Substitutions in a minibinder against ribonuclease P protein

The target was the ribonuclease P protein component from a Legionellales bacterium.

Target sequence: MTASYLREGFRFYNRLQRPTEFAAVFASNNKSSDEVFLFLARKNGTDIARLGVTVPKRHITKAVDRNRAKRIIRESFRLQKKKLKGMDVVVLVKKEINKNKSKYADALNRHWEKVTE

Starting minibinder: MSEKQKEELELMIDALVDQAIEQNEDYSSKELLEKLAKVFKQYFYNGDSSRYEEAAKLLKESISESMYDELMEALSVVYPVKIKKKKQ

Co-folded model of the target and the binder:
Amino acid sequence: MTASYLREGFRFYNRLQRPTEFAAVFASNNKSSDEVFLFLARKNGTDIARLGVTVPKRHITKAVDRNRAKRIIRESFRLQKKKLKGMDVVVLVKKEINKNKSKYADALNRHWEKVTE
Amino acid sequence: MSEKQKEELELMIDALVDQAIEQNEDYSSKELLEKLAKVFKQYFYNGDSSRYEEAAKLLKESISESMYDELMEALSVVYPVKIKKKKQ
């Protein structure tokens, strides 16, 4: 028995990484956007949820800030993973995210709900 | 194309290039990403092919051939506008 199905983690099989995986999601019409985030999603024909996150180096130049943004989004995804079963979701960060991650929790949850409708 | 649509397409192109570069763990990828994104936007938005081959050469020198092929396939899915050839 592996730990992957015993906890709400973020594992390698929950990741979208390759350009073609991202492109498949981008081709969908299922999106939700605000000032900070652009979410796109596609049904993936499986029973798992997968996430890709892009934080543009042009807008967020420090690696520590980009990694923090990815961690905030991945943590939010982890808590919603059961609702997101069967979905591939890509999150594009449009602006720098400040250190107060609680500021974004409600916005992220609204986007997860929107793309699962 | 609206300004919102252009902005979203720009983010998508940047994301695809960034993912291709991350597969090569190339530290210089930030500068390459910025240069290529600018050239690809000029190409896709305005039909300006004058710098496309230069950008393609730089990308091929920076990532593996198989990753370059995958990136070009991904870009064609997201931005399917057919390339006007000015060649006589």
């Amino acid at each position: 028995m592996t730990a992957s199905y015993l906890r709400e983690g973020f594992r390698f099989y929950n990741r979208l990484q390759r350009p073609t995986e991202f492109a498949a999601v981008f081709a969908s019409n299922n999106k939700s956007s605000d000032e900070v985030f652009l979410f796109l999603a596609r049904k993936n024909g499986t029973d798992i949820a997968r996430l890709g996150v892009t934080v543009p180096k042009r807008h967020i130049t420090k690696a520590v800030d980009r990694n923090r943004a990815k961690r905030i989004i991945r943590e939010s995804f982890r808590l919603q993973k059961k609702k997101l079963k069967g979905m591939d979701v890509v999150v594009l960060v449009k602006k720098e995210i400040n250190k107060n991650k609680s500021k974004y929790a409600d916005a992220l949850n609204r986007h997860w709900e929107k793309v699962t409708e | 194309m609206s300004e919102k649509q252009k902005e979203e397409l720009e983010l998508m192109i940047d994301a695809l290039v960034d993912q291709a570069i991350e597969q090569n763990e190339d530290y210089s990828s930030k500068e390459l990403l910025e240069k290529l994104a600018k050239v690809f936007k000029q190409y896709f938005y305005n039909g300006d092919s004058s710098r496309y081959e230069e950008a393609a050469k730089l990308l091929k020198e920076s990532i593996s051939e198989s990753m370059y092929d995958e990136l070009m396939e991904a870009l064609s899915v997201v931005y399917p506008v057919k390339i006007k050839k000015k060649k006589q």

All structures and outcomes below were predicted by computation and scored at the interface, rather than measured.

Trial 1 made Glu10→Arg + Asp14→Thr in the binder's first helix. Glu10 had grazed target Arg58, and Asp14 had formed a salt bridge with it. Predicted binding was reduced, and the starting design remained the running best. The pose shifted, Arg10 made no stable contact and Thr14 only brushed Arg58. Removing acidic groups beside this arginine was probably unfavorable.

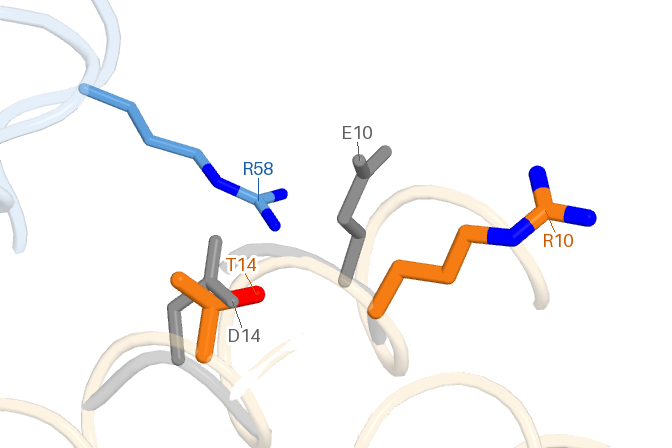
Glu10→Arg + Asp14→Thr near target Arg58, with old side chains in gray, new ones in orange and target residues in blue. Only one of the repeated predictions is pictured each time, with dashes for its possible hydrogen bonds; only those that persist from model to model count as bonds in the text.

Trial 2 made Gln19→Ala in the first helix, where glutamine had rested against target Pro19 and Phe22. Predicted affinity was higher, and the variant became the running best. Alanine kept both contacts, while binder Leu11 reached target Leu92 and binder Glu34 paired with target Lys57. A small nonpolar side chain may have let the helix settle more closely on this hydrophobic surface.

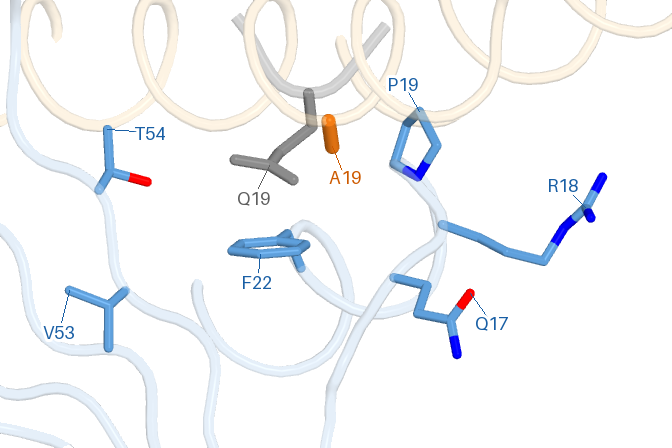
Gln19→Ala beside target Gln17, Arg18, Pro19 and Phe22.

Trial 3 made Leu71→Lys in the fourth helix, at a residue only marginally in contact with target Pro19. The variant was a poorer predicted binder. Lysine found no lasting partner, and although binder Tyr43 and Phe44 gained contacts, the salt bridges from binder Glu10 and Glu34 to target Arg58 and Lys57 disappeared. Leucine may have supported the helical packing that positioned the interface.

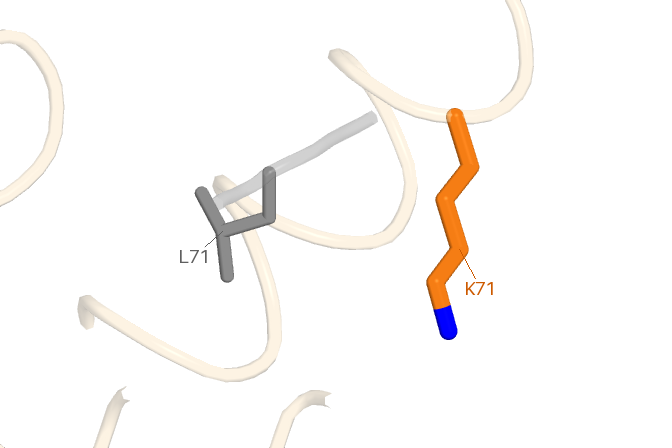
Leu71→Lys, with the earlier binder superimposed on the new pose.

Trial 4 combined Glu10→Arg + Ala19→Phe. In the running best, Glu10 formed a salt bridge with target Arg58, and Ala19 lay against target Pro19 and Phe22. Predicted binding was greatly reduced, and the binder could not be placed reliably. Phenylalanine may have been too bulky for the site, though the charge reversal could also have contributed.

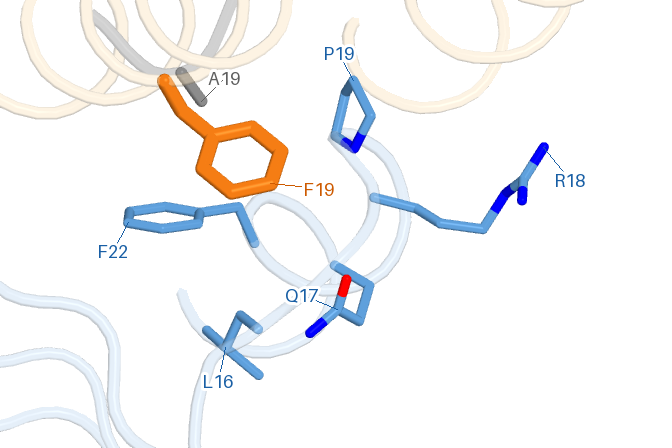
Ala19→Phe near target Gln17, Arg18, Pro19 and Phe22.

Trial 5 combined Ala15→Asn + Glu70→Tyr. Ala15, in the first helix, had contacted target Phe26 and Thr54. Glu70, in the fourth, had lain along target Arg18, Pro19 and Thr20, with a salt bridge to Arg18 and hydrogen bonds to Thr20, including its backbone. Predicted affinity was far lower, with no dependable pose. Either a polar amide on a hydrophobic surface or loss of the glutamate's bonds could have been responsible.

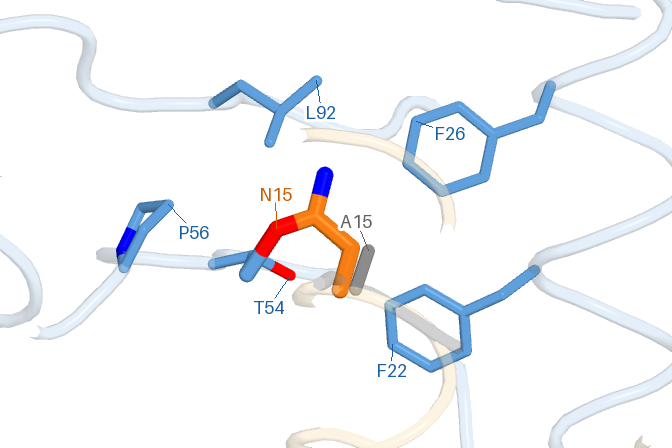
Ala15→Asn among target Phe22, Phe26, Thr54, Pro56 and Leu92.

Trial 6 made Glu34→Asp in the second helix, shortening a side chain that formed a salt bridge with target Lys57. The substitution was predicted to impair binding. Aspartate hardly reached the lysine, and binder Glu73 lost contact with target Thr20. Since the charge was preserved, side-chain length was the likely cause.

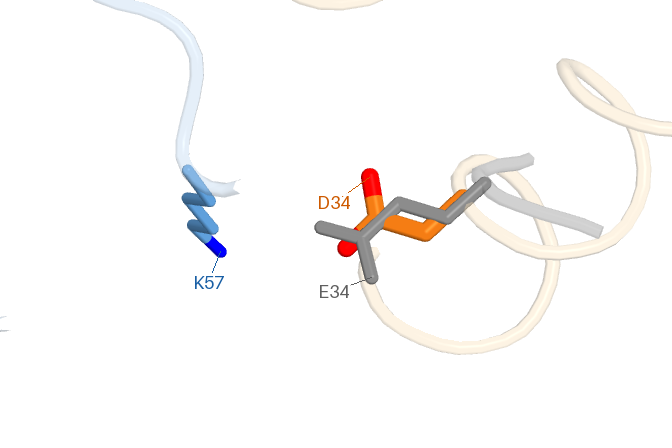
Glu34→Asp opposite target Lys57.

Trial 7 combined Ala15→Phe + Glu73→Gln. Ala15 had sat against target Phe26 and Thr54, and Glu73, in the fourth helix, against target Thr20. The variant was markedly inferior by the score, and its placement was uncertain. Crowding by the ring seemed likelier than harm from the mild change at binder position 73, but neither was tested alone.

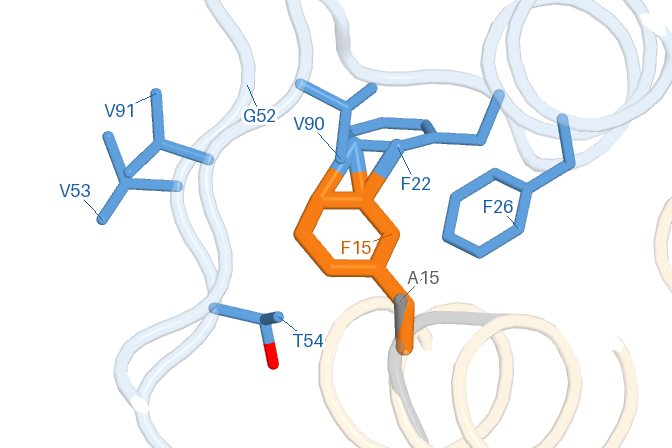
Ala15→Phe beside target Phe22, Phe26, Val53 and Thr54.

Trial 8 combined Met12→Tyr + Met67→Leu. Met12, in the first helix, had contacted target Phe26, while Met67, in the fourth, had skimmed target Pro19. Predicted binding was improved, and both substitutions entered the running best. Tyr12 spread across target Phe26, Leu40 and Leu92, and Leu67 packed against Pro19. Fuller hydrophobic coverage at either site could have explained the gain.

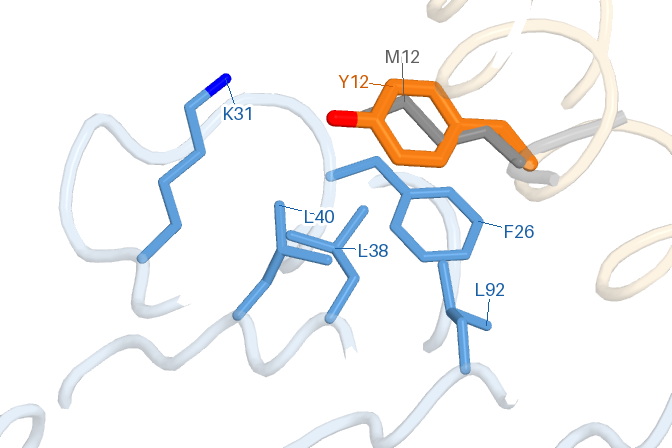
Met12→Tyr among target Phe26, Lys31, Leu38, Leu40 and Leu92.

Trial 9 made Glu70→Asn. In this design, the glutamate had a salt bridge to target Arg18 and a hydrogen bond to target Thr20, and packed against both. Predicted binding was essentially unchanged, so Glu70 was retained. Asparagine gave up the salt bridge, and binder Gln23 lost its hydrogen bond to Arg18. New contact with target Pro19 and an added bond to the Thr20 backbone apparently compensated.

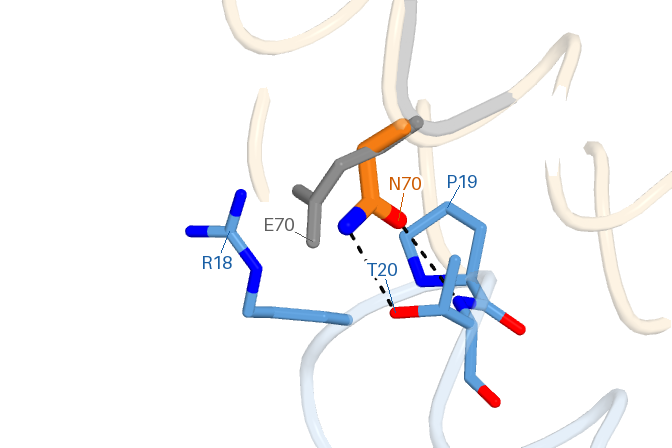
Glu70→Asn beside target Arg18, Pro19 and Thr20.

Trial 10 combined Glu8→Ile + Tyr12→Thr in the first helix. Glu8 had paired with target Lys31 and touched target Leu38, and Tyr12 had covered target Phe26, Leu40 and Leu92. This was a much poorer predicted binder, without a credible pose. Isoleucine could not form the salt bridge, and threonine was probably too short to cover the patch. Both are also β-branched and may have weakened the helix.

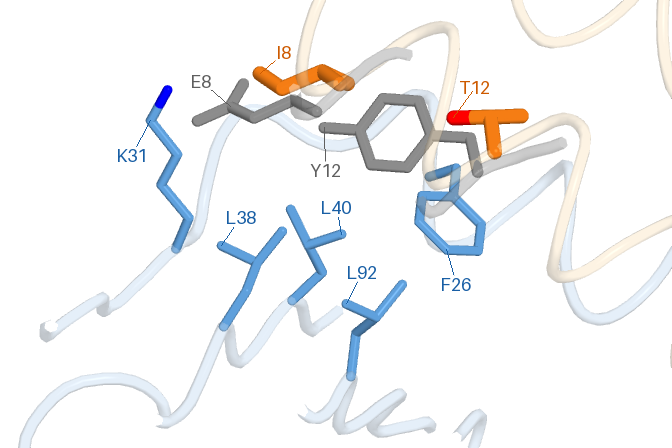
Glu8→Ile + Tyr12→Thr facing target Phe26, Lys31, Leu38, Leu40 and Leu92.

Trial 11 combined Asp14→Asn + Glu70→Ala. Asp14 had touched target Pro56 and paired with target Arg58, while Glu70 had bonded to target Arg18 and Thr20. Predicted affinity was much lower, and no reliable complex emerged. Neutralizing both acids probably removed anchors at separate parts of the site, though their individual effects were unresolved.

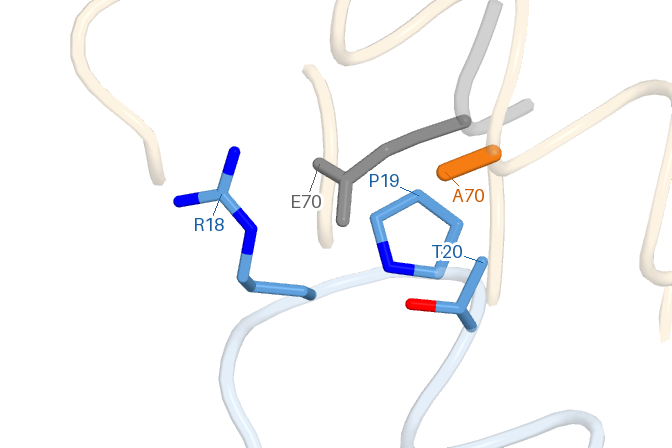
Glu70→Ala near target Arg18, Pro19 and Thr20, with the variant superimposed on the earlier pose.

Trial 12 made Asp18→Glu in the first helix, where aspartate had only lightly touched target Thr54. The variant was about equal by the score and was not carried forward. The longer side chain formed a salt bridge with target Lys70, but an exposed ion pair may gain little over the same charges in water.

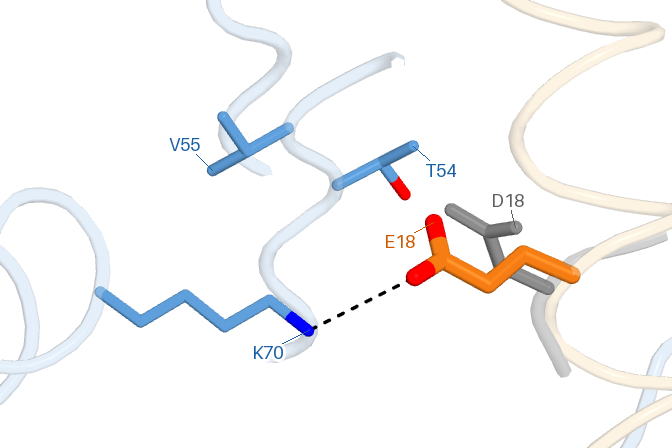
Asp18→Glu near target Thr54, Val55 and Lys70.

Trial 13 combined Glu10→Lys + Tyr12→Met, the latter restoring the original residue. Glu10 had formed a salt bridge with target Arg58, and Tyr12 had contacted target Phe26, Leu40 and Leu92. Predicted binding was greatly improved, and the variant became the running best. Met12 touched only Phe26, and Lys10 lay along Arg58. Binder Glu7 now paired with Arg58 and hydrogen-bonded to target His59, while binder Ala15 gained contact with target Phe22. The first helix may have seated better, with Glu7 replacing Glu10 as an acidic partner, but neither substitution could be credited alone.

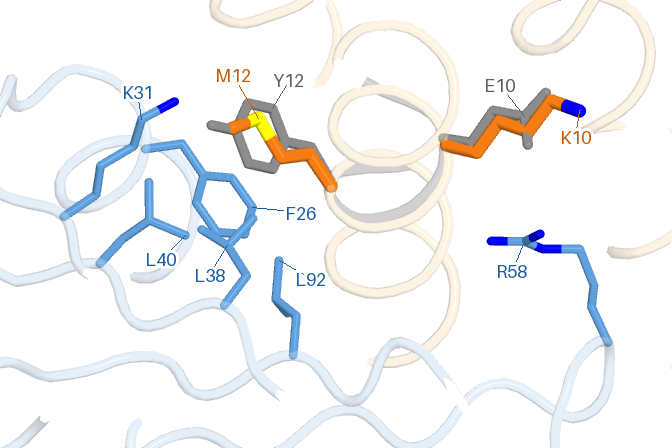
Glu10→Lys + Tyr12→Met with target Phe26, Leu40, Arg58 and Leu92.

Trial 14 combined Ala19→Asp + Ala74→Val. Ala19 had rested on target Pro19 and Phe22, and Ala74, in the fourth helix, on target Pro19 and Thr20. The pair was predicted to impair binding severely, leaving the pose undetermined. A buried charge, extra bulk in a tight space, or both may have disrupted the fit around the proline.

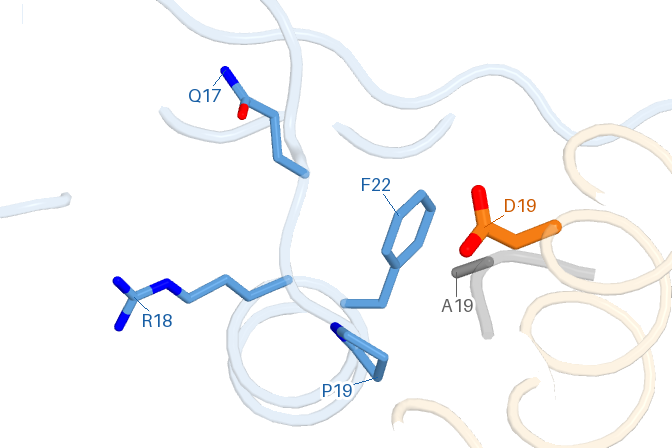
Ala19→Asp near target Gln17, Arg18, Pro19 and Phe22.

Trial 15 combined Lys4→Glu + Glu70→Asn. Lys4, early in the first helix, had grazed target Ser33. Glu70 now contacted target Arg18, Pro19 and Thr20, with the salt bridge and bonds to Thr20 and its backbone. Predicted binding was sharply reduced. Glu4 had no consistent partner, and Asn70 held Pro19 and Thr20 but not Arg18. Binder Gln23 lost its hydrogen bonds to target Gln17 and Arg18, and binder Tyr45 its bond to target Arg58. The weakened hold on both arginines was a plausible cause.

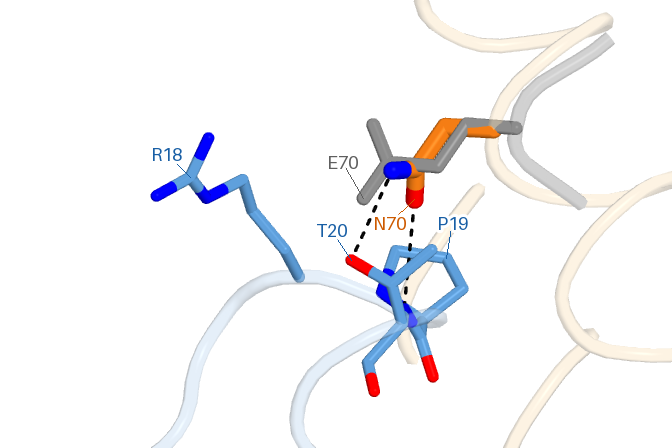
Glu70→Asn alongside target Arg18, Pro19 and Thr20.

Trial 16 made Glu70→Asn alone, replacing the same glutamate bonded to target Arg18 and Thr20. Predicted affinity was far lower. Asn70 made no stable target contact, binder Gln23 again lost its hydrogen bonds, and binder Leu11 left target Pro56. Unlike in trial 9, glutamate here already made the Pro19 and backbone contacts, so asparagine may have had nothing to offer in exchange for the salt bridge.

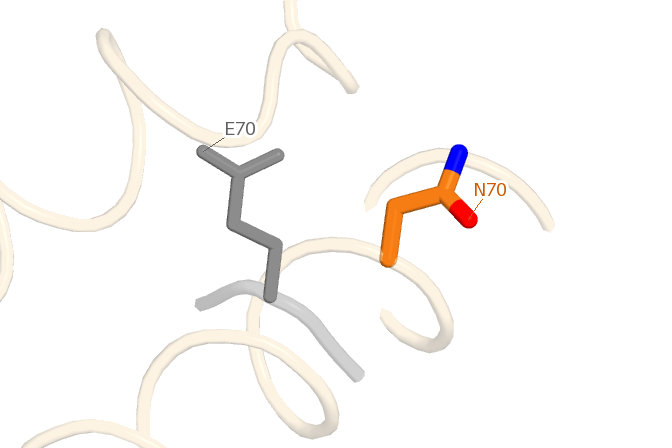
Glu70→Asn, with the earlier binder superimposed on the new pose.

The best design overall came from trial 13 and carried Glu10→Lys + Gln19→Ala + Met67→Leu. It was a far better predicted binder than the starting design, with a confidently modelled interface.

Final sequence: MSEKQKEELKLMIDALVDAAIEQNEDYSSKELLEKLAKVFKQYFYNGDSSRYEEAAKLLKESISESLYDELMEALSVVYPVKIKKKKQ

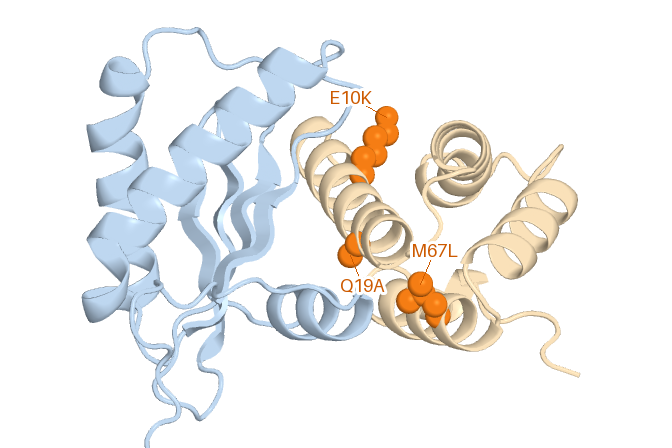
The final complex, with the target in pale blue, the binder in pale orange and side chains differing from the start as orange spheres.

The predictions favored a close nonpolar fit over target Pro19, Phe22 and Phe26, extending toward Leu92. Binder Leu11, Met12, Leu16, Leu67 and Val78 supplied the larger hydrophobic side chains, with alanines at positions 15, 19 and 74. Variants with bulkier or polar replacements for those alanines all scored much worse, although each carried a second substitution. Binder position 12 accepted methionine or tyrosine, and position 71 preferred leucine to lysine.

Around this core, the predictions favored acids able to reach the target's basic residues: binder Glu7 and Asp14 for Arg58, Glu8 for Lys31, Glu34 for Lys57, and Glu70 for Arg18 and neighboring Thr20. Binder Gln23 and Tyr45 added hydrogen bonds to the arginines. Shortening Glu34 or neutralizing Glu70 in the final design was disfavored. More salt bridges were not automatically better, however, since the one from binder Glu18 brought no predicted gain and the best design carried lysine at position 10.